The target is a DUF86 domain-containing protein from the Patescibacteria group, possibly a single domain of it: MLDKSLVEEKFKNIREYLTEIEEILKDDEKDIEKDFRSLRTLERNFQLIVDEIIDINMHLIRELELKTADDFQSTFRVLAESGILPYDFAEKIAPVVGLRNMLIHRYEKVEKRIFINHMREEYGDFTQYMKYVDEYLKTRQNS

The starting design is a 72-residue minibinder: NLEELEKKLEIAQNIEFYLYIAWYKALRIKAKLEKNSEDRKKIKRLAKILKIILDIWYKRADDLEAQIAAAQ

Modelled complex:
């Protein structure tokens, strides 16, 4: 059974992580890079957001009995094929999974300014993701 | 030697990371452009080229990881 309250709880978590990211991103990338605590929080919150989104994707796929995804990145395409996400958006956001994996497996030697700058452009996608999923859930009637 | 392999792996992983970000950015630009526009066609070709090069460096890093594991 699709659990809308579970999805809403995960949305709440994502919004809290995004609020912290937005606060950190008020500073210049050079200042963020120098502040180890800010940089670690940015990386951690990014990872936590991606994990929440993957959990939502898997919940939707399981409870709506959608096509089984081959990996976490392909879950976005499955949602697009089912009309939950637009195709172009699903393609655009799916690489977030690979980026999250690279951050977990990389040392601090990853070019931090490139990641910080990418986050300035990317974090709005998480809000848009929640909007698409929320719109889908609101139009759906219980069976 | 193990130290040389580890230096090569670090270089390959950094190149892979830069290519991944570039490829990801190309997909983001493509999503903003009108379907069938000339700019969308150009960015689509760039994204394909970047993915090919990225896959080469991913495989190189994977091969280096295997060599390091075998040397231990």
């Amino acid at each position: 059974m699709l659990d809308k309250s579970l999805v809403e709880e995960k949305f709440k978590n994502i919004r809290e992580y995004l609020t912290e990211i937005e606060e950190i991103l008020k500073d210049d990338e050079k200042d963020i890079e120098k502040d180890f605590r800010s940089l670690r929080t940015l990386e951690r919150n990014f990872q936590l957001i991606v994990d929440e989104i993957i959990d939502i994707n898997m919940h939707l796929i399981r409870e709506l009995e959608l096509k089984t995804a081959d990996d976490f990145q392909s879950t976005f395409r499955v949602l697009a094929e089912s009309g939950i996400l637009p195709y172009d958006f699903a393609e655009k956001i799916a690489p977030v999974v690979g980026l999250r994996n690279m951050l977990i497996h990389r040392y601090e030697k990853v070019e931090k300014r490139i990641f910080i700058n990418h986050m300035r452009e990317e974090y709005g996608d998480f809000t848009q993701y929640m909007k698409y999923v929320d719109e889908y859930l609101k139009t759906r009637q219980n069976s | 030697n193990l130290e040389e392999l580890e230096k090569k792996l670090e270089i390959a992983q950094n190149i892979e990371f830069y290519l991944y970000i570039a490829w990801y950015k190309a997909l983001r630009i493509k999503a903003k452009l009108e379907k069938n526009s000339e700019d969308r066609k150009k960015i689509k070709r760039l994204a394909k080229i970047l993915k090919i090069i990225l896959d080469i460096w991913y495989k190189r890093a994977d091969d280096l990881e295997a060599q390091i594991a075998a040397a231990q």

The site is mostly helical. The binder's first helix lies across a largely nonpolar patch of the target (Pro95, Val96, Gly98, Leu99, Met102, Ile114, His118). At one end is a target loop carrying Arg106; at the other are Lys92 and the acidic Asp88, Glu91, Glu121, Glu122 and Asp125. All structures and binding outcomes here come from computer models, not measurements.

Each trial alters the template, the best design so far, and is compared with it. Residues numbered up to 72 are the binder's, and higher numbers are the target's.

Problem 1. Tyr24 touches Pro95, Val96 and His118 and hydrogen-bonds to Glu122, while Lys25 forms a salt bridge with Glu121. What does Tyr24Met/Lys25Gln do?

Solution. The variant is predicted to bind better and becomes the template. Met24 gives up Glu122 but reaches Leu99, Gln25 hydrogen-bonds to His118 and Glu121, and Arg28 gains a salt bridge with Glu122. Flexible methionine may suit the nonpolar patch, though either substitution could be responsible.

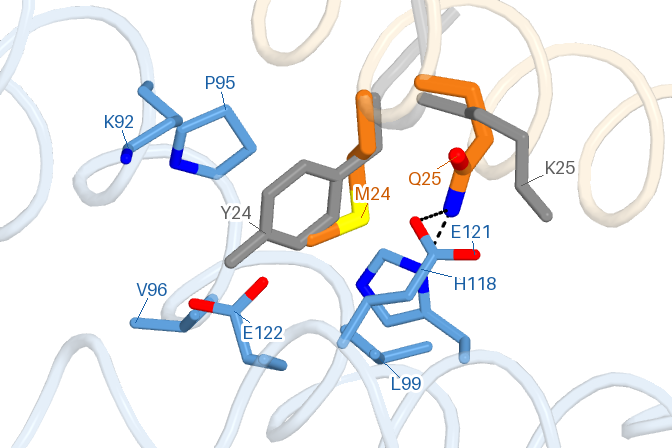
Tyr24Met/Lys25Gln near Pro95, Leu99, His118 and Glu121, with old side chains gray, new ones orange and target residues blue. Only one of the repeated predictions is pictured each time, with dashes for its possible hydrogen bonds; the description keeps to bonds found in a majority of the models.

Problem 2. Ile21 rests against Ile114 and His118, and Arg40, on the second helix, pairs with Asp88. How does Ile21Ala/Arg40Lys fare?

Solution. Predicted binding is much worse, and the model cannot place the binder reliably. Lysine keeps the charge, so the likelier cause is the nonpolar contact that little alanine gives up.

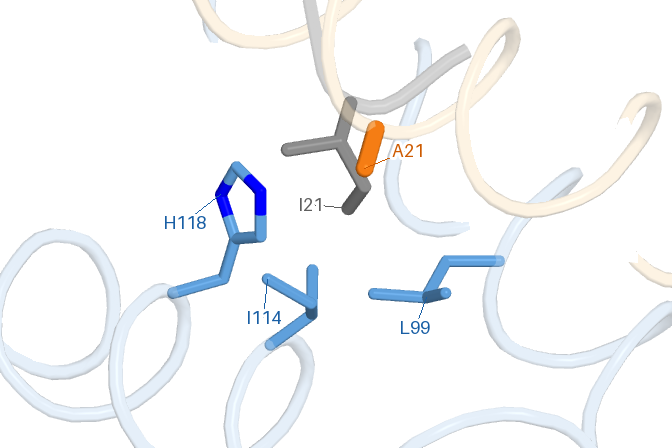
Ile21Ala beside Leu99, Ile114 and His118.

Problem 3. Glu16 touches Met102 and pairs with Arg106, Tyr18 meets Ile114, and Arg40 pairs with Asp88. What follows from Glu16Ser/Tyr18Met/Arg40Val?

Solution. This design is predicted to bind much worse. Met18 still meets Ile114, but Ser16 and Val40 make no lasting contact, and the binder shifts. Losing two widely spaced salt bridges probably loosens its alignment.

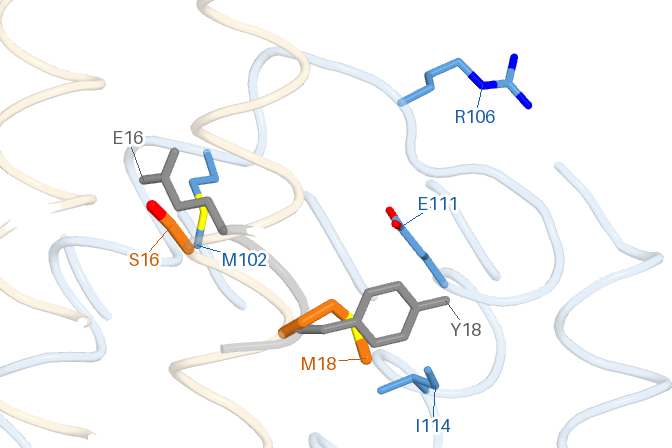
Glu16Ser/Tyr18Met with Met102, Arg106 and Ile114.

Problem 4. Tyr20 covers Pro95, Gly98, Leu99 and Met102, hydrogen-bonding to the backbone of the first two. Glu16 pairs with Arg106. What is the effect of Glu16Asp/Tyr20Trp?

Solution. Much worse binding is predicted, with no dependable arrangement of the complex. Aspartate may be too short to reach Arg106, or tryptophan too bulky to lie against the target helix.

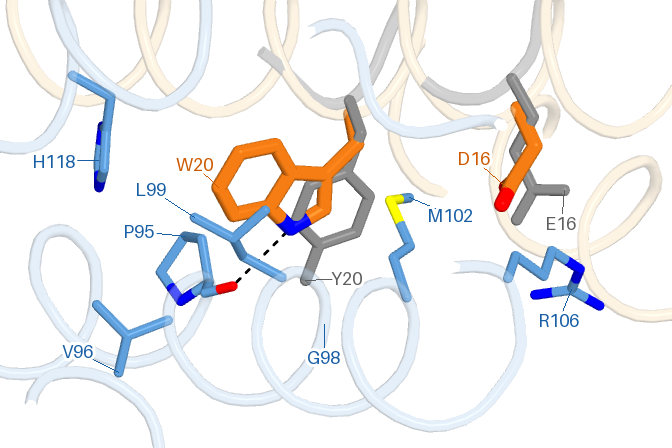
Glu16Asp/Tyr20Trp near Pro95, Gly98, Met102 and Arg106.

Problem 5. Tyr18 contacts Ile114, Lys30 pairs with Glu91, and Glu65, on the second helix, grazes Arg106. What happens with Tyr18Asp/Lys30Glu/Glu65Tyr?

Solution. The variant is predicted to bind much worse, and its position is uncertain. Glu30 would plausibly repel Glu91, while Asp18 would put a charge beside nonpolar Ile114.

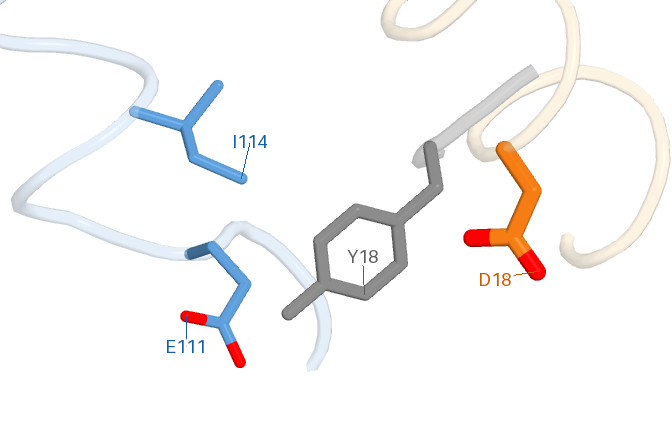
Tyr18Asp with Glu111 and Ile114.

Problem 6. Tyr20 spans the surface from Pro95 to Met102, and Trp23 leans on Pro95. How does Tyr20Val/Trp23Thr compare?

Solution. It is predicted to bind worse. Val20 reaches only Met102, and Thr23 loses touch with the target. Two small side chains probably leave Pro95 and Leu99 poorly covered, despite a new salt bridge from Lys30 to Asp88.

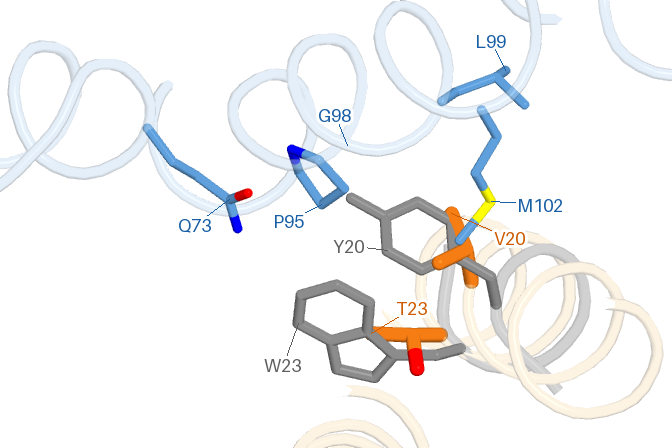
Tyr20Val/Trp23Thr near Pro95, Leu99 and Met102.

Problem 7. Glu10 touches Lys109, and Gln13 touches Arg106 and Lys109. Arg28 lies against Lys92 and forms salt bridges with Glu121, Glu122 and Asp125. What comes of Glu10Gln/Gln13Tyr/Arg28Lys?

Solution. The prediction is for much worse binding. Gln10 only brushes the loop, Tyr13 moves to Asn101, Met102, His105 and Tyr107, and Lys28 keeps both glutamates but loses Asp125. A ring may fit poorly at 13, and lysine offers fewer hydrogen bonds than arginine.

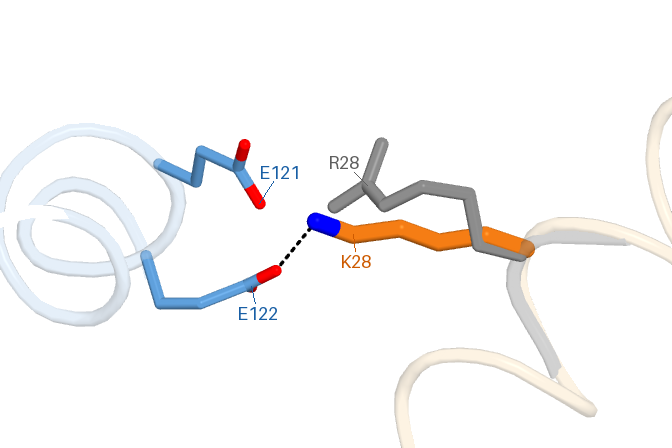
Arg28Lys with Glu121 and Glu122, the old binder overlaid on the new pose.

Problem 8. Phe17 sits against Val110, Glu111 and Ile114, Gln13 against Arg106 and Lys109, and Arg28 in the acidic cluster. What does Gln13Glu/Phe17Arg/Arg28His do?

Solution. This variant is predicted to bind much worse and finds no convincing placement. Arg17 would bring charge to a largely nonpolar spot, and the shorter, mostly neutral His28 is unlikely to reproduce arginine's bridges.

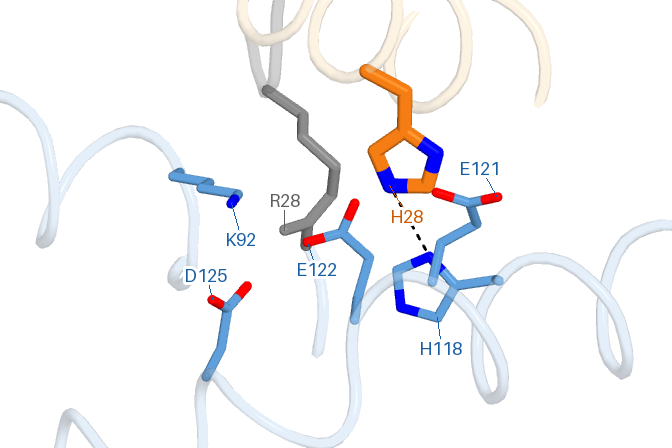
Arg28His among Lys92, Glu121, Glu122 and Asp125.

Problem 9. Gln13 and Glu16 both engage Arg106, whereas Asp63 has no regular target partner. What is expected of Gln13Phe/Glu16Gln/Asp63Asn?

Solution. Binding is predicted to be much worse. The binder shifts, putting Phe13 by Asn101, Met102, His105 and Tyr107 and Gln16 by Gly98, while Asn63 stays unengaged. Letting go of Arg106 may be what allows the slide.

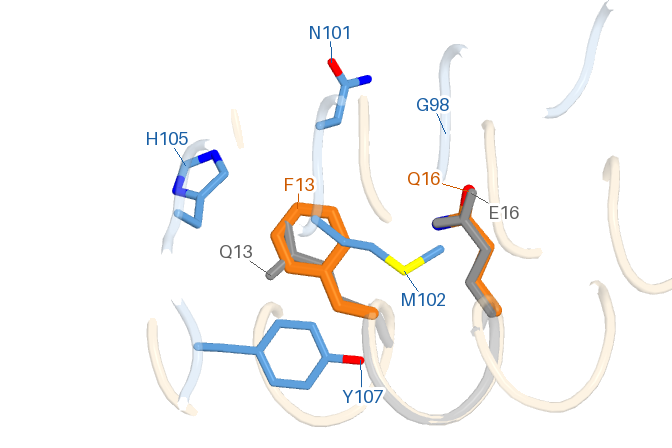
Gln13Phe/Glu16Gln near Gly98, Met102 and His105, the old binder overlaid on the new pose.

Problem 10. Glu16 pairs with Arg106, Tyr20 covers Pro95 and Leu99, and Met24 contacts Pro95, Val96, Leu99 and His118. How does Glu16Lys/Tyr20Met/Met24Asp fare?

Solution. It is predicted to bind much worse, with no trustworthy model of the complex. Lys16 would face a like charge and Asp24 a nonpolar patch, so little can be inferred about Met20.

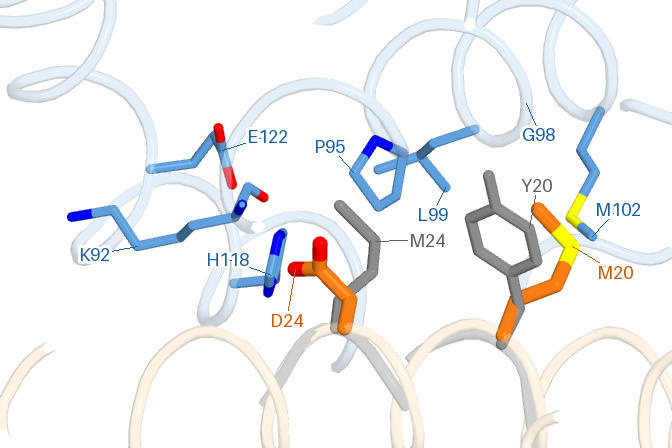
Tyr20Met/Met24Asp near Pro95, Leu99 and His118, the variant overlaid on the earlier design's pose.

Problem 11. Phe17 contacts Val110, Glu111 and Ile114, while Trp23 and Met24 share Pro95. What results from Phe17Met/Trp23Leu/Met24His?

Solution. Predicted binding is much worse. Met17 turns toward Leu99, Ile114 and Phe115, and Leu23 keeps Pro95. His24 leaves Pro95, Val96 and Leu99, touching Glu122 and hydrogen-bonding to Asp125. The new polar contacts apparently cannot replace the original nonpolar fit.

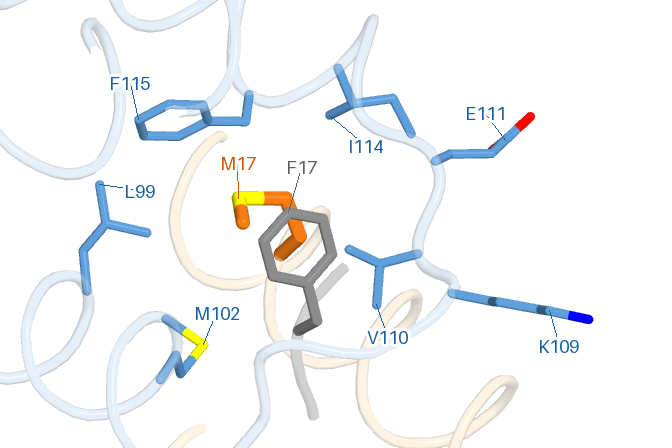
Phe17Met among Leu99, Val110, Ile114 and Phe115.

Problem 12. Tyr20 hydrogen-bonds to the target backbone, Gln25 to His118 and Glu121, and Arg28 bridges three acids close to Lys92. What does Tyr20Leu/Gln25Glu/Arg28Gln do?

Solution. The variant is predicted to bind about as well, and the template stays. Leu20 contacts Gly98, Leu99 and Met102, Glu25 just skims His118, and Gln28 hydrogen-bonds to Glu122 and Asp125. Glutamine may offset the lost salt bridges by avoiding repulsion from Lys92, or Leu20 may mask a cost.

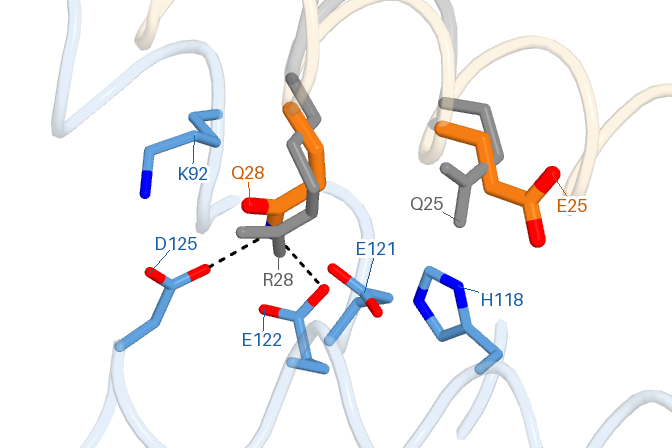
Gln25Glu/Arg28Gln with Lys92, His118, Glu122 and Asp125.

Problem 13. Phe17 lies against Val110, Glu111 and Ile114, Lys30 pairs with Glu91, and Ala61 is at the fringe of Arg106. How does Phe17Tyr/Lys30Phe/Ala61Met compare?

Solution. Much worse binding is predicted, and the binder's placement is unresolved. Tyrosine's hydroxyl may be unwelcome at 17, and Phe30 cannot form a salt bridge.

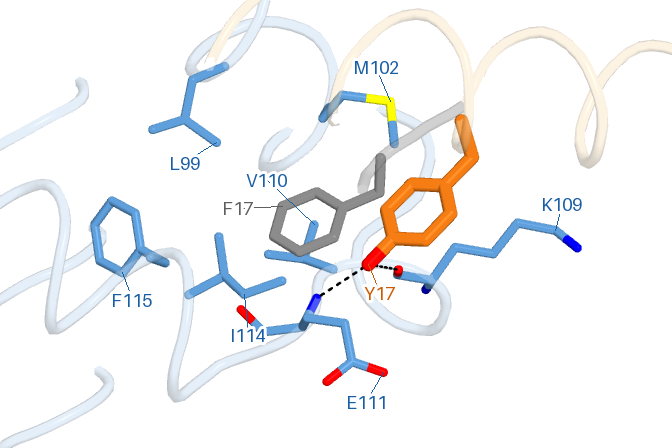
Phe17Tyr near Val110, Glu111 and Ile114.

Problem 14. Glu10 touches Lys109, Tyr20 hydrogen-bonds to the backbone of Pro95 and Gly98, and Asp62 has no steady partner. What follows from Glu10Asp/Tyr20Leu/Asp62Ala?

Solution. This design is predicted to bind better and becomes the template. Asp10 forms a salt bridge with Lys109, Leu20 rests on Leu99 and Met102, and Phe17 also reaches Met102. Ala62 makes no regular contact, and Gln25 loses its bond to Glu121. The new charge pair and nonpolar packing may both help, but their shares are unknown.

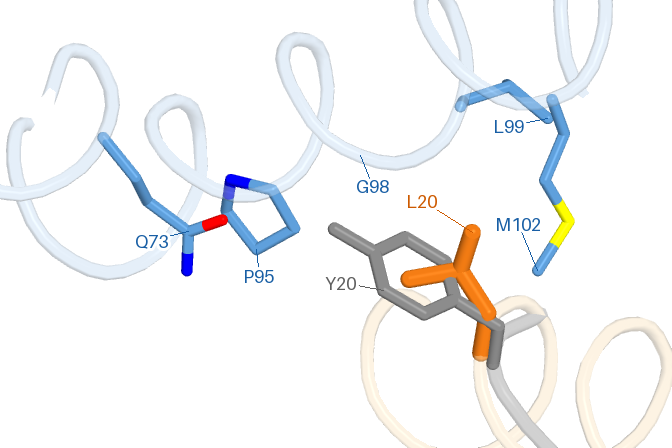
Tyr20Leu near Pro95, Gly98, Leu99 and Met102.

Problem 15. Gln13 touches Arg106 and Lys109, and Leu20 touches Leu99 and Met102. What is the effect of Gln13Glu/Leu20Tyr?

Solution. It is predicted to bind much worse. The binder shifts, with Glu13 hydrogen-bonding to His105 and Tyr20 to His118, and the Glu16 bridge to Arg106 breaks. Earlier templates accommodated Tyr20, which casts suspicion on Glu13 or the combination.

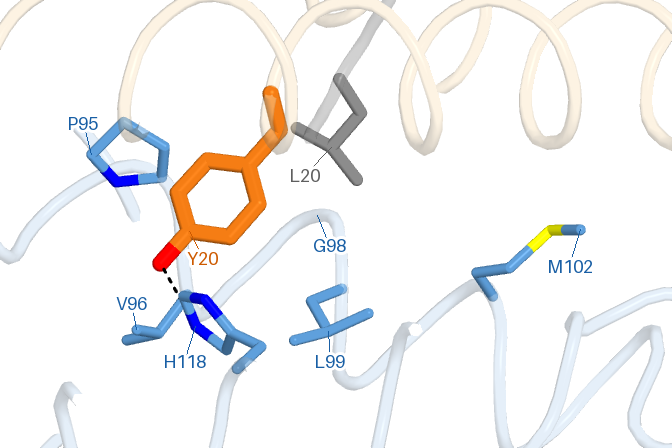
Leu20Tyr among Pro95, Leu99, Met102 and His118.

Problem 16. Asp10 pairs with Lys109, while Phe17 and Leu20 share Met102 and reach Ile114 and Leu99 respectively. What happens with Asp10Glu/Phe17Tyr/Leu20Ser?

Solution. The variant is predicted to bind much worse, without a credible docked position. Earlier templates carried Glu10, so the likelier trouble is two hydroxyls in a nonpolar region, with serine also covering less of it.

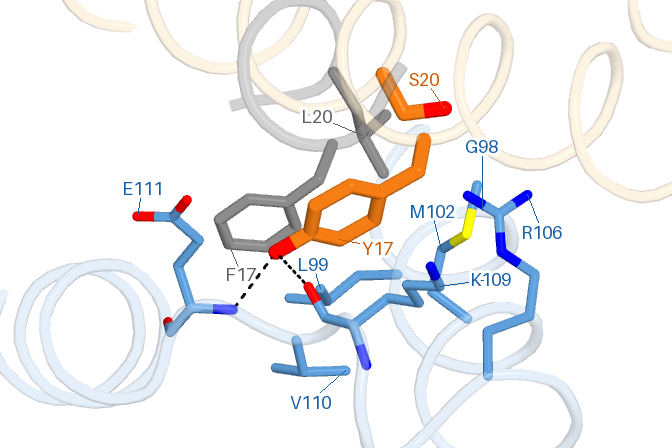
Phe17Tyr/Leu20Ser near Leu99, Met102 and Val110.

Problem 17. Glu16 pairs with Arg106, which Glu65 grazes, and Arg28 bridges Glu121, Glu122 and Asp125. How does Glu16Leu/Arg28Trp/Glu65Ala fare?

Solution. Binding is predicted to be much worse. Leu16 hardly reaches Met102 or Arg106, Ala65 loses contact, and Trp28 merely lies against Lys92 and Glu121. Nonpolar groups probably cannot satisfy the charged ends of the site.

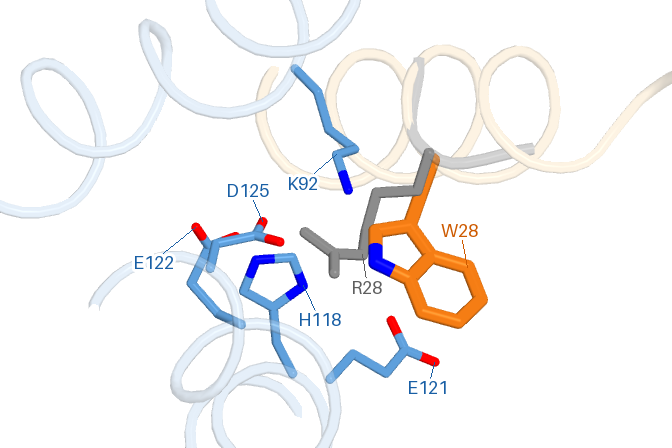
Arg28Trp among Lys92, Glu121, Glu122 and Asp125.

Problem 18. Glu16 engages Met102 and Arg106, Ile21 meets Ile114 and His118, and Leu27 touches Glu91. What comes of Glu16Arg/Ile21Leu/Leu27Tyr?

Solution. The prediction is for much worse binding. Arg16 only brushes Arg106, Leu21 keeps Ile114 but loses His118, and Tyr27 still touches Glu91. Charge reversal at 16 is the likeliest cause, perhaps compounded by leucine's different branching.

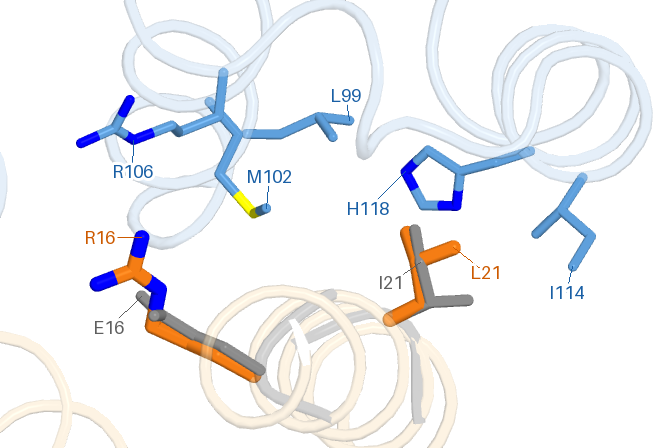
Glu16Arg/Ile21Leu with Met102, Arg106, Ile114 and His118.

Problem 19. Glu16 pairs with Arg106 and, like Leu20, contacts Met102. What does Glu16Gln/Leu20Tyr do?

Solution. This variant is predicted to bind much worse. The binder shifts, bringing Gln16 to Gly98 and Tyr20 to Pro95 and His118, while Asp10 takes over Arg106. A similar movement accompanied Gln16 in trial 9, suggesting that glutamate's charge helps hold the helix in register.

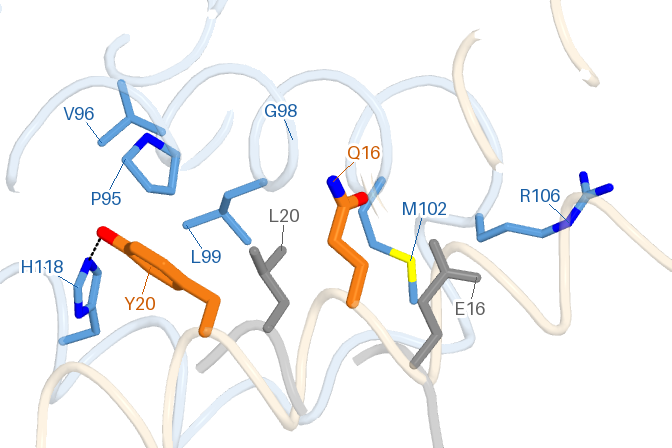
Glu16Gln/Leu20Tyr near Pro95, Gly98, Arg106 and His118.

The best design overall comes from trial 14 and carries Glu10Asp/Tyr20Leu/Tyr24Met/Lys25Gln/Asp62Ala. It has a confidently modelled interface and is predicted to bind much better than the start. Its sequence is: NLEELEKKLDIAQNIEFYLLIAWMQALRIKAKLEKNSEDRKKIKRLAKILKIILDIWYKRAADLEAQIAAAQ

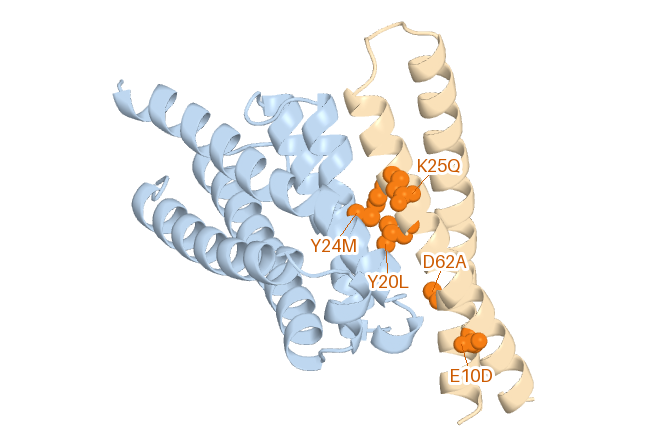
The final complex, with the target pale blue, the binder pale orange and side chains that differ from the start as orange spheres.

No substitution was tried alone, so the lessons for individual positions are inferences. The predictions favor a helix with a nonpolar middle: Phe17 against Met102, Val110 and Ile114, Leu20 on Leu99 and Met102, Ile21 on Ile114 and His118, and Met24 over Pro95, Val96 and Leu99. Tyr18 and Trp23 cover the edges.

They also favor polar anchors at both ends. At the target loop, Asp10 meets Lys109, Gln13 lies against Arg106 and Lys109, and Glu16 pairs with Arg106; every variant that replaces Gln13, Glu16 or Phe17 is predicted to bind much worse. At the acidic end, Arg28 engages Glu121, Glu122 and Asp125, with glutamine tolerated in one combination, while Lys30 and Arg40 supply positive charge for Asp88 and Glu91.

The predictions argue against small or charged side chains in the nonpolar middle, aromatic rings at 13 or 28, and removing or reversing the charge at 16 or 30.